# Designing an antibody against a MurR/RpiR family regulator

The target is a MurR/RpiR family transcriptional regulator from Priestia megaterium, possibly just one domain of it.

Target sequence: MNTQNQLIINEIINIKDSLPKKQRQLCDYILKNYQSMGLITVKELSDNAKVGVSTIMRTVNALGYNHFNDLR

The site is mostly helical, spanning the N-terminal stretch and nearby parts of the fold. The binder is an antibody Fv.

Starting design: VH: DVQLVESGGGLVQPGGSRKLSCAASGFTIDDFYMHWVRQAPEMGLEWVAYILPGRDRTYYGDTVKGRFTISRDNPKNTLFLQMTSLRSEDTAMYYCARMNLNGDNPTGGMDYWGQGTSVTVSS VL: NIMLTQSPSSLAVSAGERVTMSCKSTQSLYNPYLNREQFAWYQQKPGQSPKLLIYWASNRASGVPDRFTGSGSGTDFTLTINSVQPEDLAVYYCHQTYKGTTFGGGTKLEIK

Backbone model:
């Protein structure tokens, strides 16, 4: 488990239950799939997690990142 | 060698403000979860706040939320706790602590603590 | 919110005796994504700052003597001191970092 995965997993667990439904849906997808997300695009994540791009950006900000690339 | 040194405590009146500092050496504070933890006289440990590594995401204990602000100055390698609307219940020894949850050998615990700085809120 | 309850609140033993103390959590502290118990023990000697003693429920921190053993999982955790020494006079705190962060109320150990 690398350092970046540990940070994101911990923060997701910390805040997921307080997030809106679609943001929680994305968090659940990330928890399930974080090991395969290294090169995923925003569009691919949107399609795979069944959430809009705006939901992805709001979730990235809720997890404390400024950009989607900081998440990967 | 890792070292944390708190300062800025002292006597303050109820309703007053105080800014605590924690100077770190031997590591970069932006790389770690950084915490404030306090201990009232003859009482247990109470977590106050933390700030995430590499981000400005902060979290607070319920008893201080809305009154205290944790921050850091990365060029100075210094952590801060801005306290406002102080109450007698805020009288305590204030510690800063490093938590290694994300390093090469993560402990998930507060592996280094300062010696503390005392804040007394009294009329 | 996760609450930690330590027991006993205090105890006194003679040097050389075996000591156990308990910390119980209102929720499991096991993180299945990290495969870790997000639980630690701290020792605070009189007049000193706390010191990390046990991390990930059972790993001794650097410099911690072999007589200190952490055990347990999920919601039930135990700190054991096998043959207590006079310098073990302290308050022992448990700590969780699974959701937010919480300390237990402490167990005070005195040496007769």
């Amino acid at each position: 488990m690398n350092t970046q995965n540990q940070l994101i997993i911990n923060e997701i667990i910390n805040i997921k239950d307080s997030l809106p439904k679609k943001q929680r849906q994305l968090c659940d997808y990330i928890l399930k799939n974080y090991q395969s997300m290294g090169l995923i695009t925003v569009k691919e994540l949107s399609d795979n997690a069944k959430v809009g791009v705006s939901t992805i950006m709001r979730t990235v900000n809720a997890l404390g990142y400024n950009h989607f690339n900081d998440l990967r | 060698d890792v070292q944390l040194v708190e300062s800025g405590g002292g006597l303050v009146q109820p309703g007053g403000s105080r800014k605590l500092s924690c100077a770190a050496s031997g590591f970069t504070i932006d790389d770690f979860y950084m915490h404030w933890v306090r201990q009232a006289p003859e009482m247990g440990l109470e977590w106050v706040a933390y700030i995430l590594p590499g981000r400005d995401r902060t979290y607070y204990g319920d008893t201080v939320k809305g009154r205290f602000t944790i921050s850091r100055d990365n060029p100075k390698n210094t952590l801060f706790l801005q306290m406002t609307s102080l109450r007698s219940e805020d009288t305590a020894m204030y510690y800063c602590a490093r938590m290694n949850l994300n390093g090469d050998n993560p402990t998930g615990g507060m592996d280094y603590w300062g010696q503390g700085t005392s804040v007394t809120v009294s009329s | 919110n996760i609450m930690l309850t330590q027991s006993p609140s205090s105890l006194a033993v003679s040097a050389g005796e075996r000591v156990t103390m308990s910390c119980k959590s209102t929720q499991s502290l096991y993180n299945p994504y990290l495969n870790r118990e997000q639980f630690a023990w701290y020792q605070q000697k009189p007049g000193q700052s706390p010191k990390l003693l046990i991390y990930w429920a059972s790993n001794r921190a650097s410099g911690v003597p072999d007589r200190f053993t952490g055990s347990g999982s999920g919601t039930d955790f135990t700190l054991t001191i096998n043959s207590v020494q006079p310098e073990d006079l302290a308050v022992y705190y448990c700590h969780q970092t699974y959701k937010g962060t919480t300390f237990g109320g402490g167990t005070k150990l005195e040496i007769k």

Binder residues are marked VH or VL and numbered sequentially along each chain; unmarked residues are the target's. All structures and outcomes here come from computation, not from an assay. Each trial makes its swaps together on the incumbent, the best design so far, so none can be judged alone.

## Trial 1

Q: What do VH Y50F, VL Y98W and VL G100V do?

A: Predicted affinity is about unchanged. Without its hydroxyl, VH F50 loses the hydrogen bond to N14. VL W98 still rests against I13, and VL V100 keeps its backbone bond to N14. A new salt bridge from VH R57 to E11 may offset the loss. The starting design remains the incumbent.

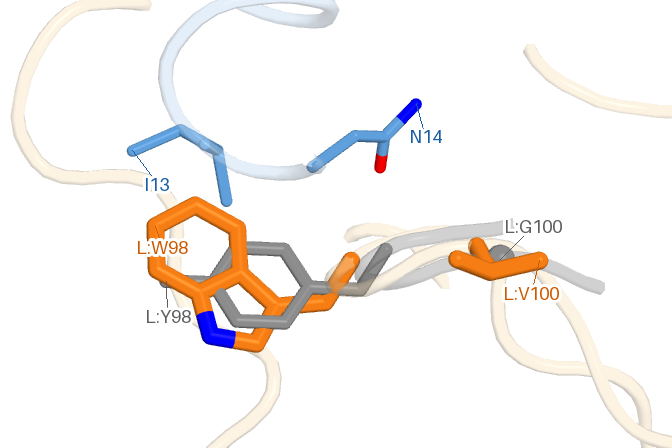
VL Y98W and VL G100V beside I13 and N14, with old side chains gray, new ones orange and target residues blue. In every panel, a dashed line is a polar contact in that particular model; only those that persist from model to model count as bonds in the text.

## Trial 2

Q: How do VH R57Q, VH P106H and VL N31Q fare?

A: The modelled interface deteriorates sharply, and the variant cannot be placed reliably. VH P106 and VL N31 only graze the target in the incumbent, whereas VH R57 hydrogen-bonds to the backbone of N61 and A62. Losing arginine's reach and charge is a plausible cause. The swaps are dropped.

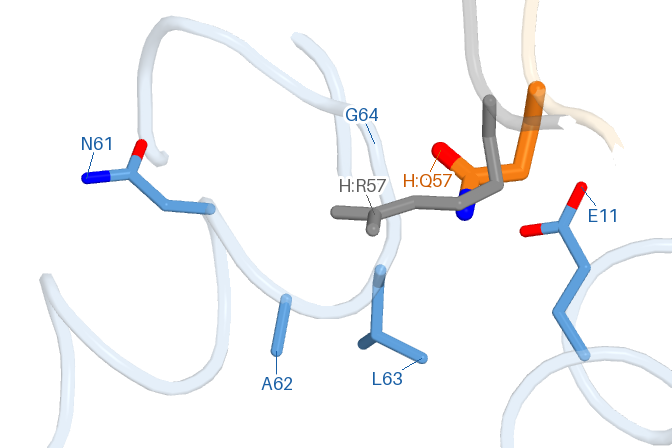
VH R57Q near E11 and N61 through G64.

## Trial 3

Q: What happens with VH R57D, VH Y59W and VL L34V?

A: The variant is predicted to bind far more weakly, with an uncertain pose. Aspartate at VH 57 would put negative charge near E11, tryptophan removes the VH Y59 hydroxyl that bonds to E11, and valine shortens VL L34, which lies against M1, Q6 and I9. Any of these could matter, and none is kept.

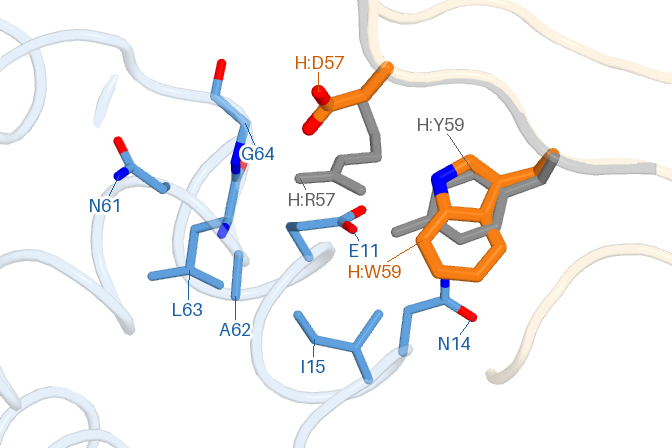
VH Y59W and VH R57D, overlaid on the incumbent's pose, near E11, N14, I15 and N61 through G64.

## Trial 4

Q: What comes of VH M99H, VH G103D and VL Q38E?

A: The prediction is roughly a tie. These positions make little or no contact before or after. Elsewhere, VL R36 gains a hydrogen bond to Q6, while VH L101 loses its packing with N10 and VH N102 its backbone bond to T3. The changes may cancel, and the incumbent stays.

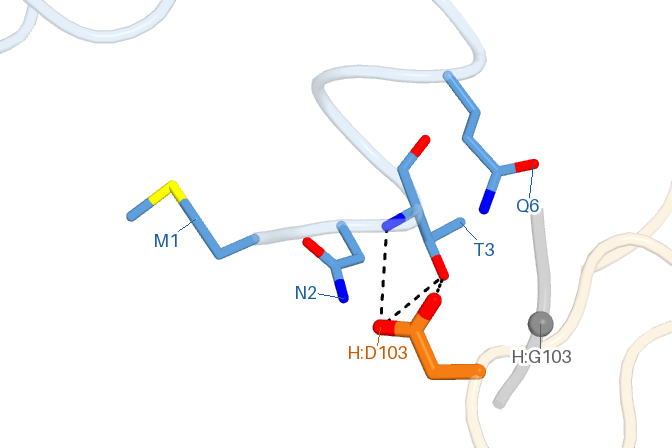
VH G103D near M1, N2, T3 and Q6, with the old binder overlaid on the new pose.

## Trial 5

Q: How does the design respond to VH R55F, VL N31Q and VL L34Y?

A: Predicted affinity decreases greatly, and no dependable pose emerges. VH R55 hydrogen-bonds to Y65 and the backbone of L63, which phenylalanine's side chain cannot do. Tyrosine at VL 34 may also fit poorly beside I9, while VL 31 is only a marginal contact. The incumbent is retained.

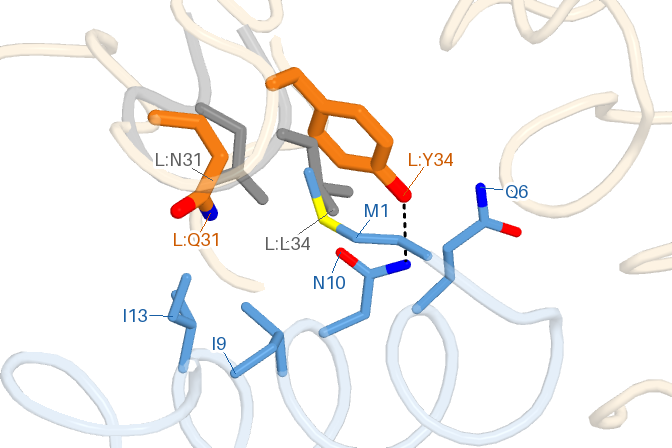
VL L34Y and VL N31Q near M1, Q6, I9, N10 and I13.

## Trial 6

Q: What is the effect of VH Y33M, VH Y50I and VL L34F?

A: This variant comes out behind in the prediction, its placement unresolved. The swaps remove the VH Y33 ring from L7, eliminate the VH Y50 bond to N14 and enlarge VL 34. Trial 1 tolerated losing that bond, so the missing rings or added bulk may matter more. Nothing carries forward.

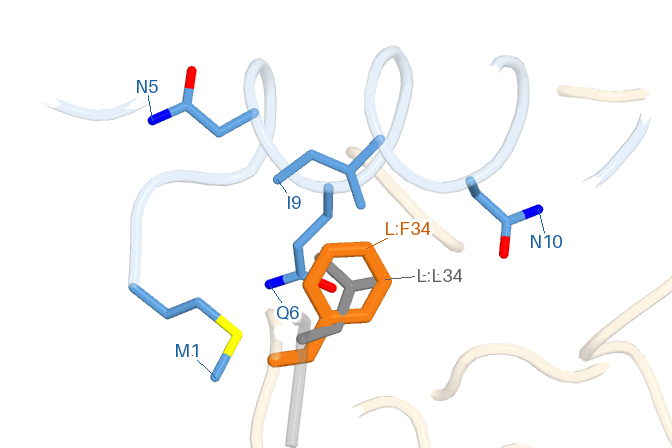
VL L34F near M1, N5, Q6, I9 and N10.

## Trial 7

Q: Where do VH Y33N, VH R55H and VH L101Q lead?

A: The design falls far behind in the prediction and has no trustworthy pose. Polar amides replace the VH Y33 ring at L7 and the VH L101 hydrocarbon at N10. Histidine at VH 55 is probably too short to reproduce arginine's bonds to L63 and Y65. The swaps are discarded.

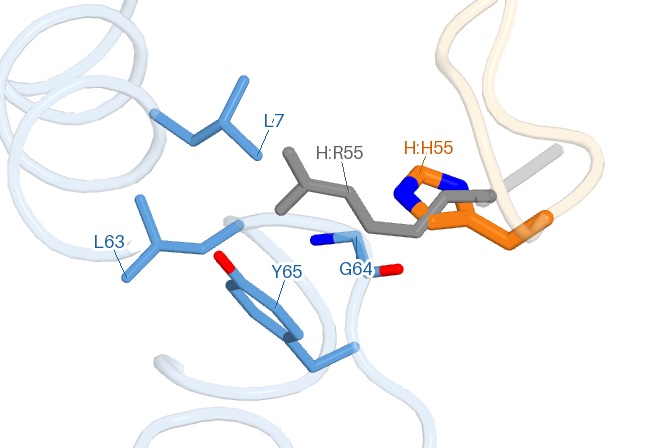
VH R55H, overlaid on the incumbent's pose, near L7, L63, G64 and Y65.

## Trial 8

Q: What do VH L52F, VH L101H and VL G100L do?

A: The modelled interface improves. VL L100 keeps the backbone bond to N14 and adds side-chain packing that glycine cannot offer. VH F52 still meets E11, while VH H101 only brushes the target. VH Y59 and VL K99 also close in on N14, and VH R57 forms a salt bridge with E11. These gains seem to outweigh the lost contacts of VH N102 with T3 and VL Y33 with I13. This becomes the incumbent.

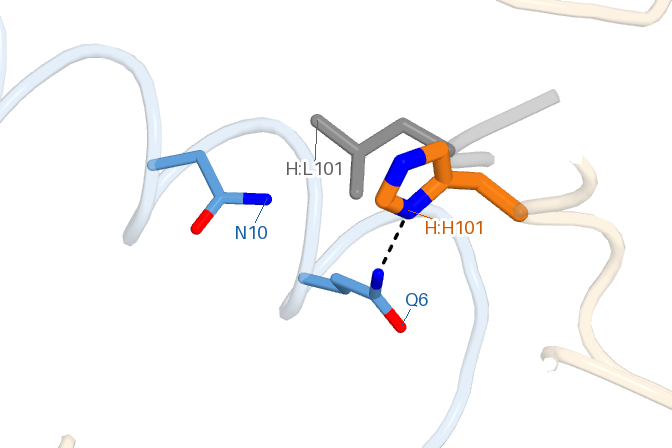
VH L101H beside Q6 and N10.

## Trial 9

Q: How do VH Y33P, VH R55Y and VL Y33E fare?

A: Much weaker binding is predicted, and the pose is in doubt. Proline removes the aromatic contact with L7, and tyrosine replaces the arginine that bonds to the backbone of L63 and G64. Glutamate at VL 33 would bring charge to hydrophobic I9 and L31, probably a poor match. The incumbent stands.

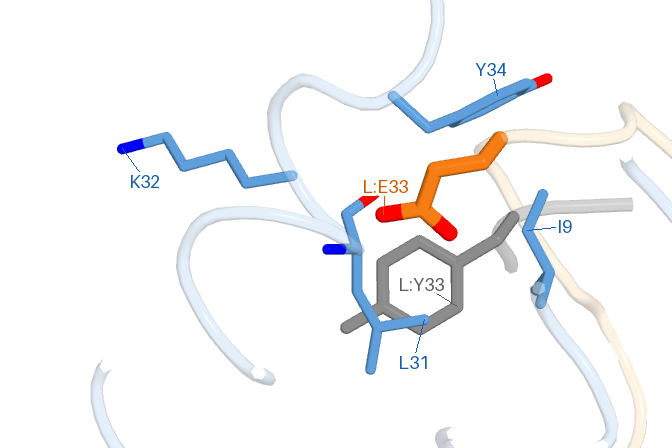
VL Y33E near I9, L31, K32 and Y34.

## Trial 10

Q: What happens with VH R57H, VH G103P and VL Y98I?

A: Predicted affinity decreases. VH H57 still touches G64 but lacks the salt bridge to E11 and the bond to A62. VH P103, having no backbone NH, trades a hydrogen bond to T3 for packing with N2 and T3. VL I98 keeps the I13 contact. Packing around N14 also recedes, which may compound the polar losses. The swaps are not adopted.

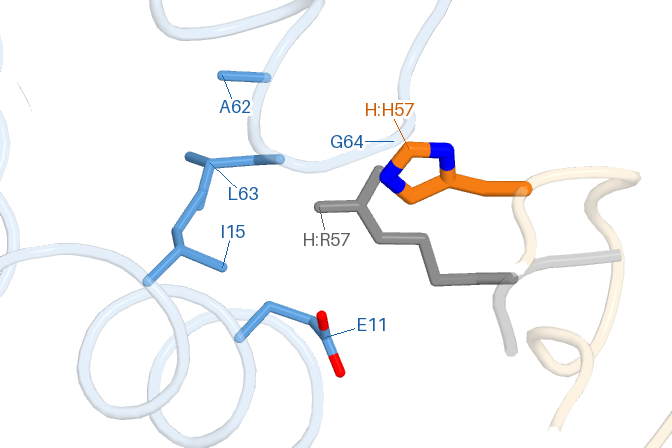
VH R57H near E11, I15, A62, L63 and G64.

## Trial 11

Q: What comes of VH Y59F, VH G103N and VL T101V?

A: The variant is predicted to bind more tightly. VH F59 gives up E11 but stays against N14 and I15. VH 103 loses its bond to T3, and VL 101 makes no lasting contact either way. The benefit may be indirect: VH R55 now forms a salt bridge with E11, VH Y33 bonds to N10, and VH F52 reaches L7. All three swaps enter the incumbent.

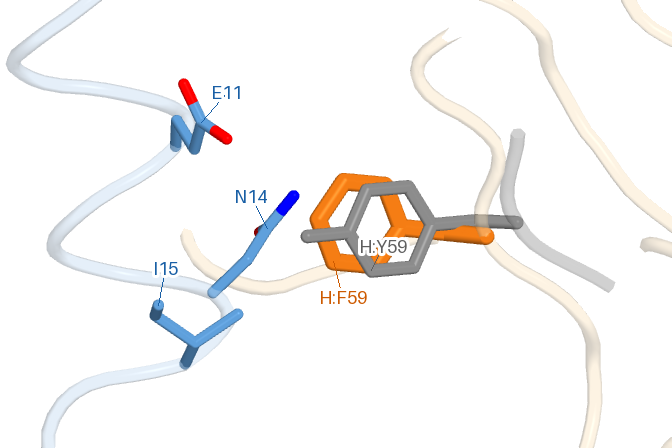
VH Y59F beside E11, N14 and I15.

## Trial 12

Q: What is the effect of VH F59Y, VH H101L and VL T97S?

A: The modelled interface deteriorates. VH Y59 contacts N14 and I15 as before, without regaining its bond to E11. In the incumbent, VH H101 now lies against L7; leucine loses this and only grazes Q6, a possible cause. VL S97 loses a faint touch on N10. The incumbent holds.

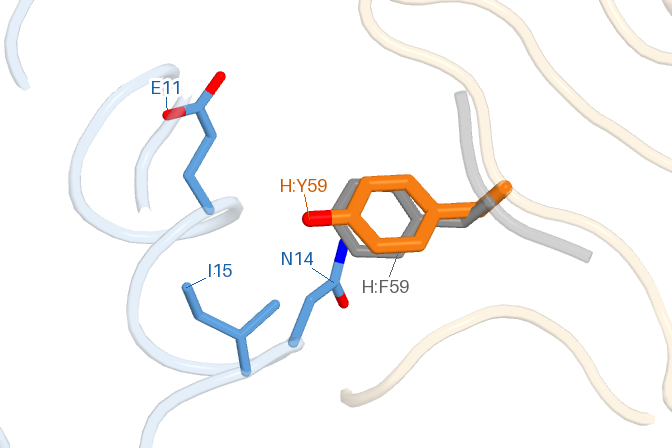
VH F59Y beside E11, N14 and I15.

## Trial 13

Q: Where do VH Y50Q, VH F59M and VL R36H lead?

A: Predicted affinity drops steeply, leaving the pose undetermined. Flexible side chains replace the rings at N14 and I15, and histidine shortens the VL residue that bonds to Q6. The rings may help hold the interface in shape, though that is an inference. These swaps are set aside.

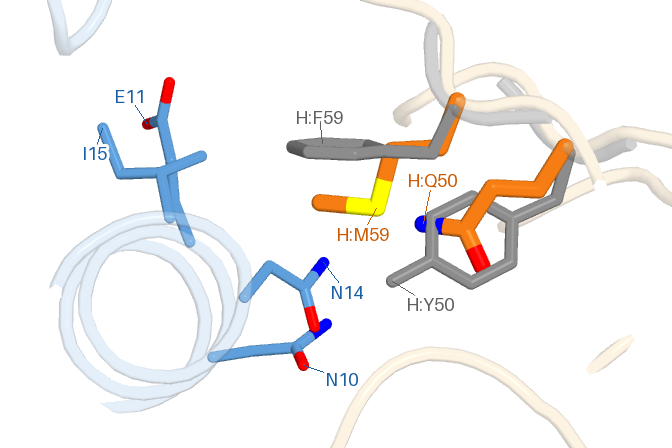
VH F59M and VH Y50Q, overlaid on the incumbent's pose, near N10, E11, N14 and I15.

## Trial 14

Q: How does the design respond to VH D30N, VH H101I and VL Q38E?

A: It comes out ahead in the prediction. VH I101 extends the L7 contact to T3 and Q6, suggesting that its branched, nonpolar shape suits this helix face. VH N103 gains a hydrogen bond to the backbone of M1. VH 30 and VL 38 make no persistent contact, though indirect effects are possible. This is the new incumbent.

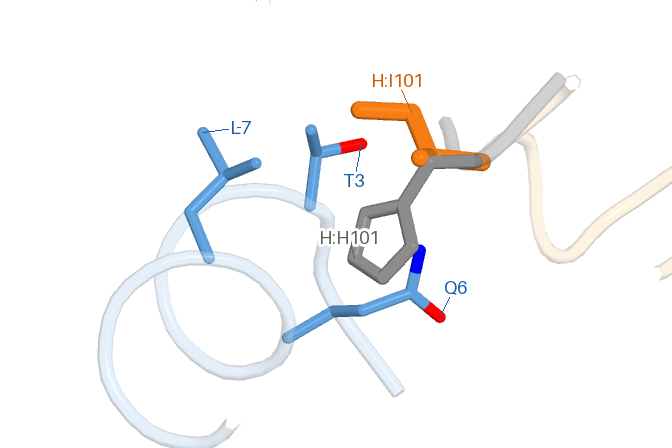
VH H101I beside T3, Q6 and L7.

## Trial 15

Q: What do VH I101L, VL L34F and VL L100V do?

A: The variant is predicted to bind more weakly. VH L101 keeps Q6 but loses T3 and L7, hinting that shape matters beyond hydrophobicity. VL F34 adds a contact with N5 and VL V100 preserves the N14 contacts, yet the incumbent stays ahead.

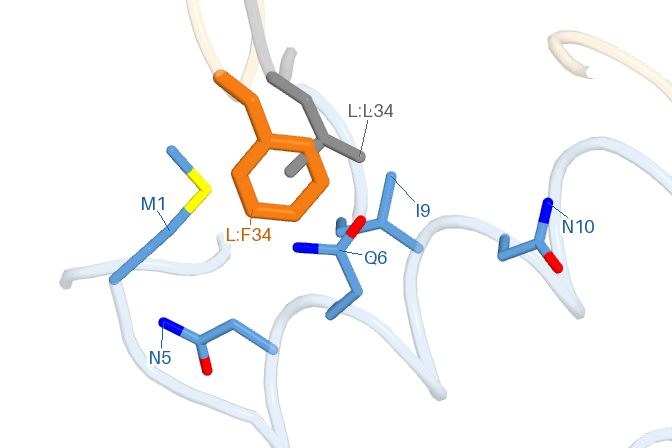
VL L34F near M1, N5, Q6, I9 and N10.

## What the target wants

The best design comes from trial 14. It carries VH D30N, L52F, Y59F, L101I and G103N, plus VL Q38E, G100L and T101V. It is predicted to bind far more tightly than the start, with a moderately confident interface.

Final design: VH: DVQLVESGGGLVQPGGSRKLSCAASGFTINDFYMHWVRQAPEMGLEWVAYIFPGRDRTFYGDTVKGRFTISRDNPKNTLFLQMTSLRSEDTAMYYCARMNINNDNPTGGMDYWGQGTSVTVSS VL: NIMLTQSPSSLAVSAGERVTMSCKSTQSLYNPYLNREEFAWYQQKPGQSPKLLIYWASNRASGVPDRFTGSGSGTDFTLTINSVQPEDLAVYYCHQTYKLVTFGGGTKLEIK

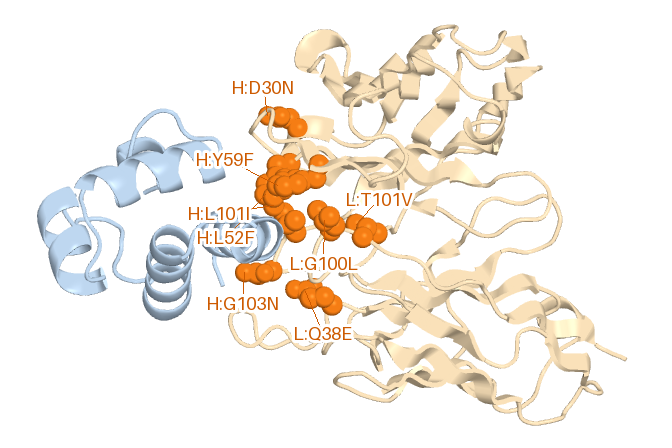
The final complex, target pale blue and binder pale orange, with side chains that differ from the start as orange spheres.

The predictions favor arginines at VH 55 and VH 57, pairing with E11 and bonding to the backbone from A62 to G64. They favor aromatic rings at VH 33 and VH 52 over L7, with isoleucine at VH 101 against T3, Q6 and L7. Around N14, they favor tyrosine at VH 50, phenylalanine at VH 59 and leucine at VL 100. VL Y33 and VL L34 cover the hydrophobic patch at I9, while VL R36 bonds to Q6 and VL K99 pairs with D17.

The predictions argue against replacing either VH arginine, removing the rings at VH 33, VH 50 or VH 59, or resizing VL L34. Every variant that does so falls behind, although each also carries other swaps.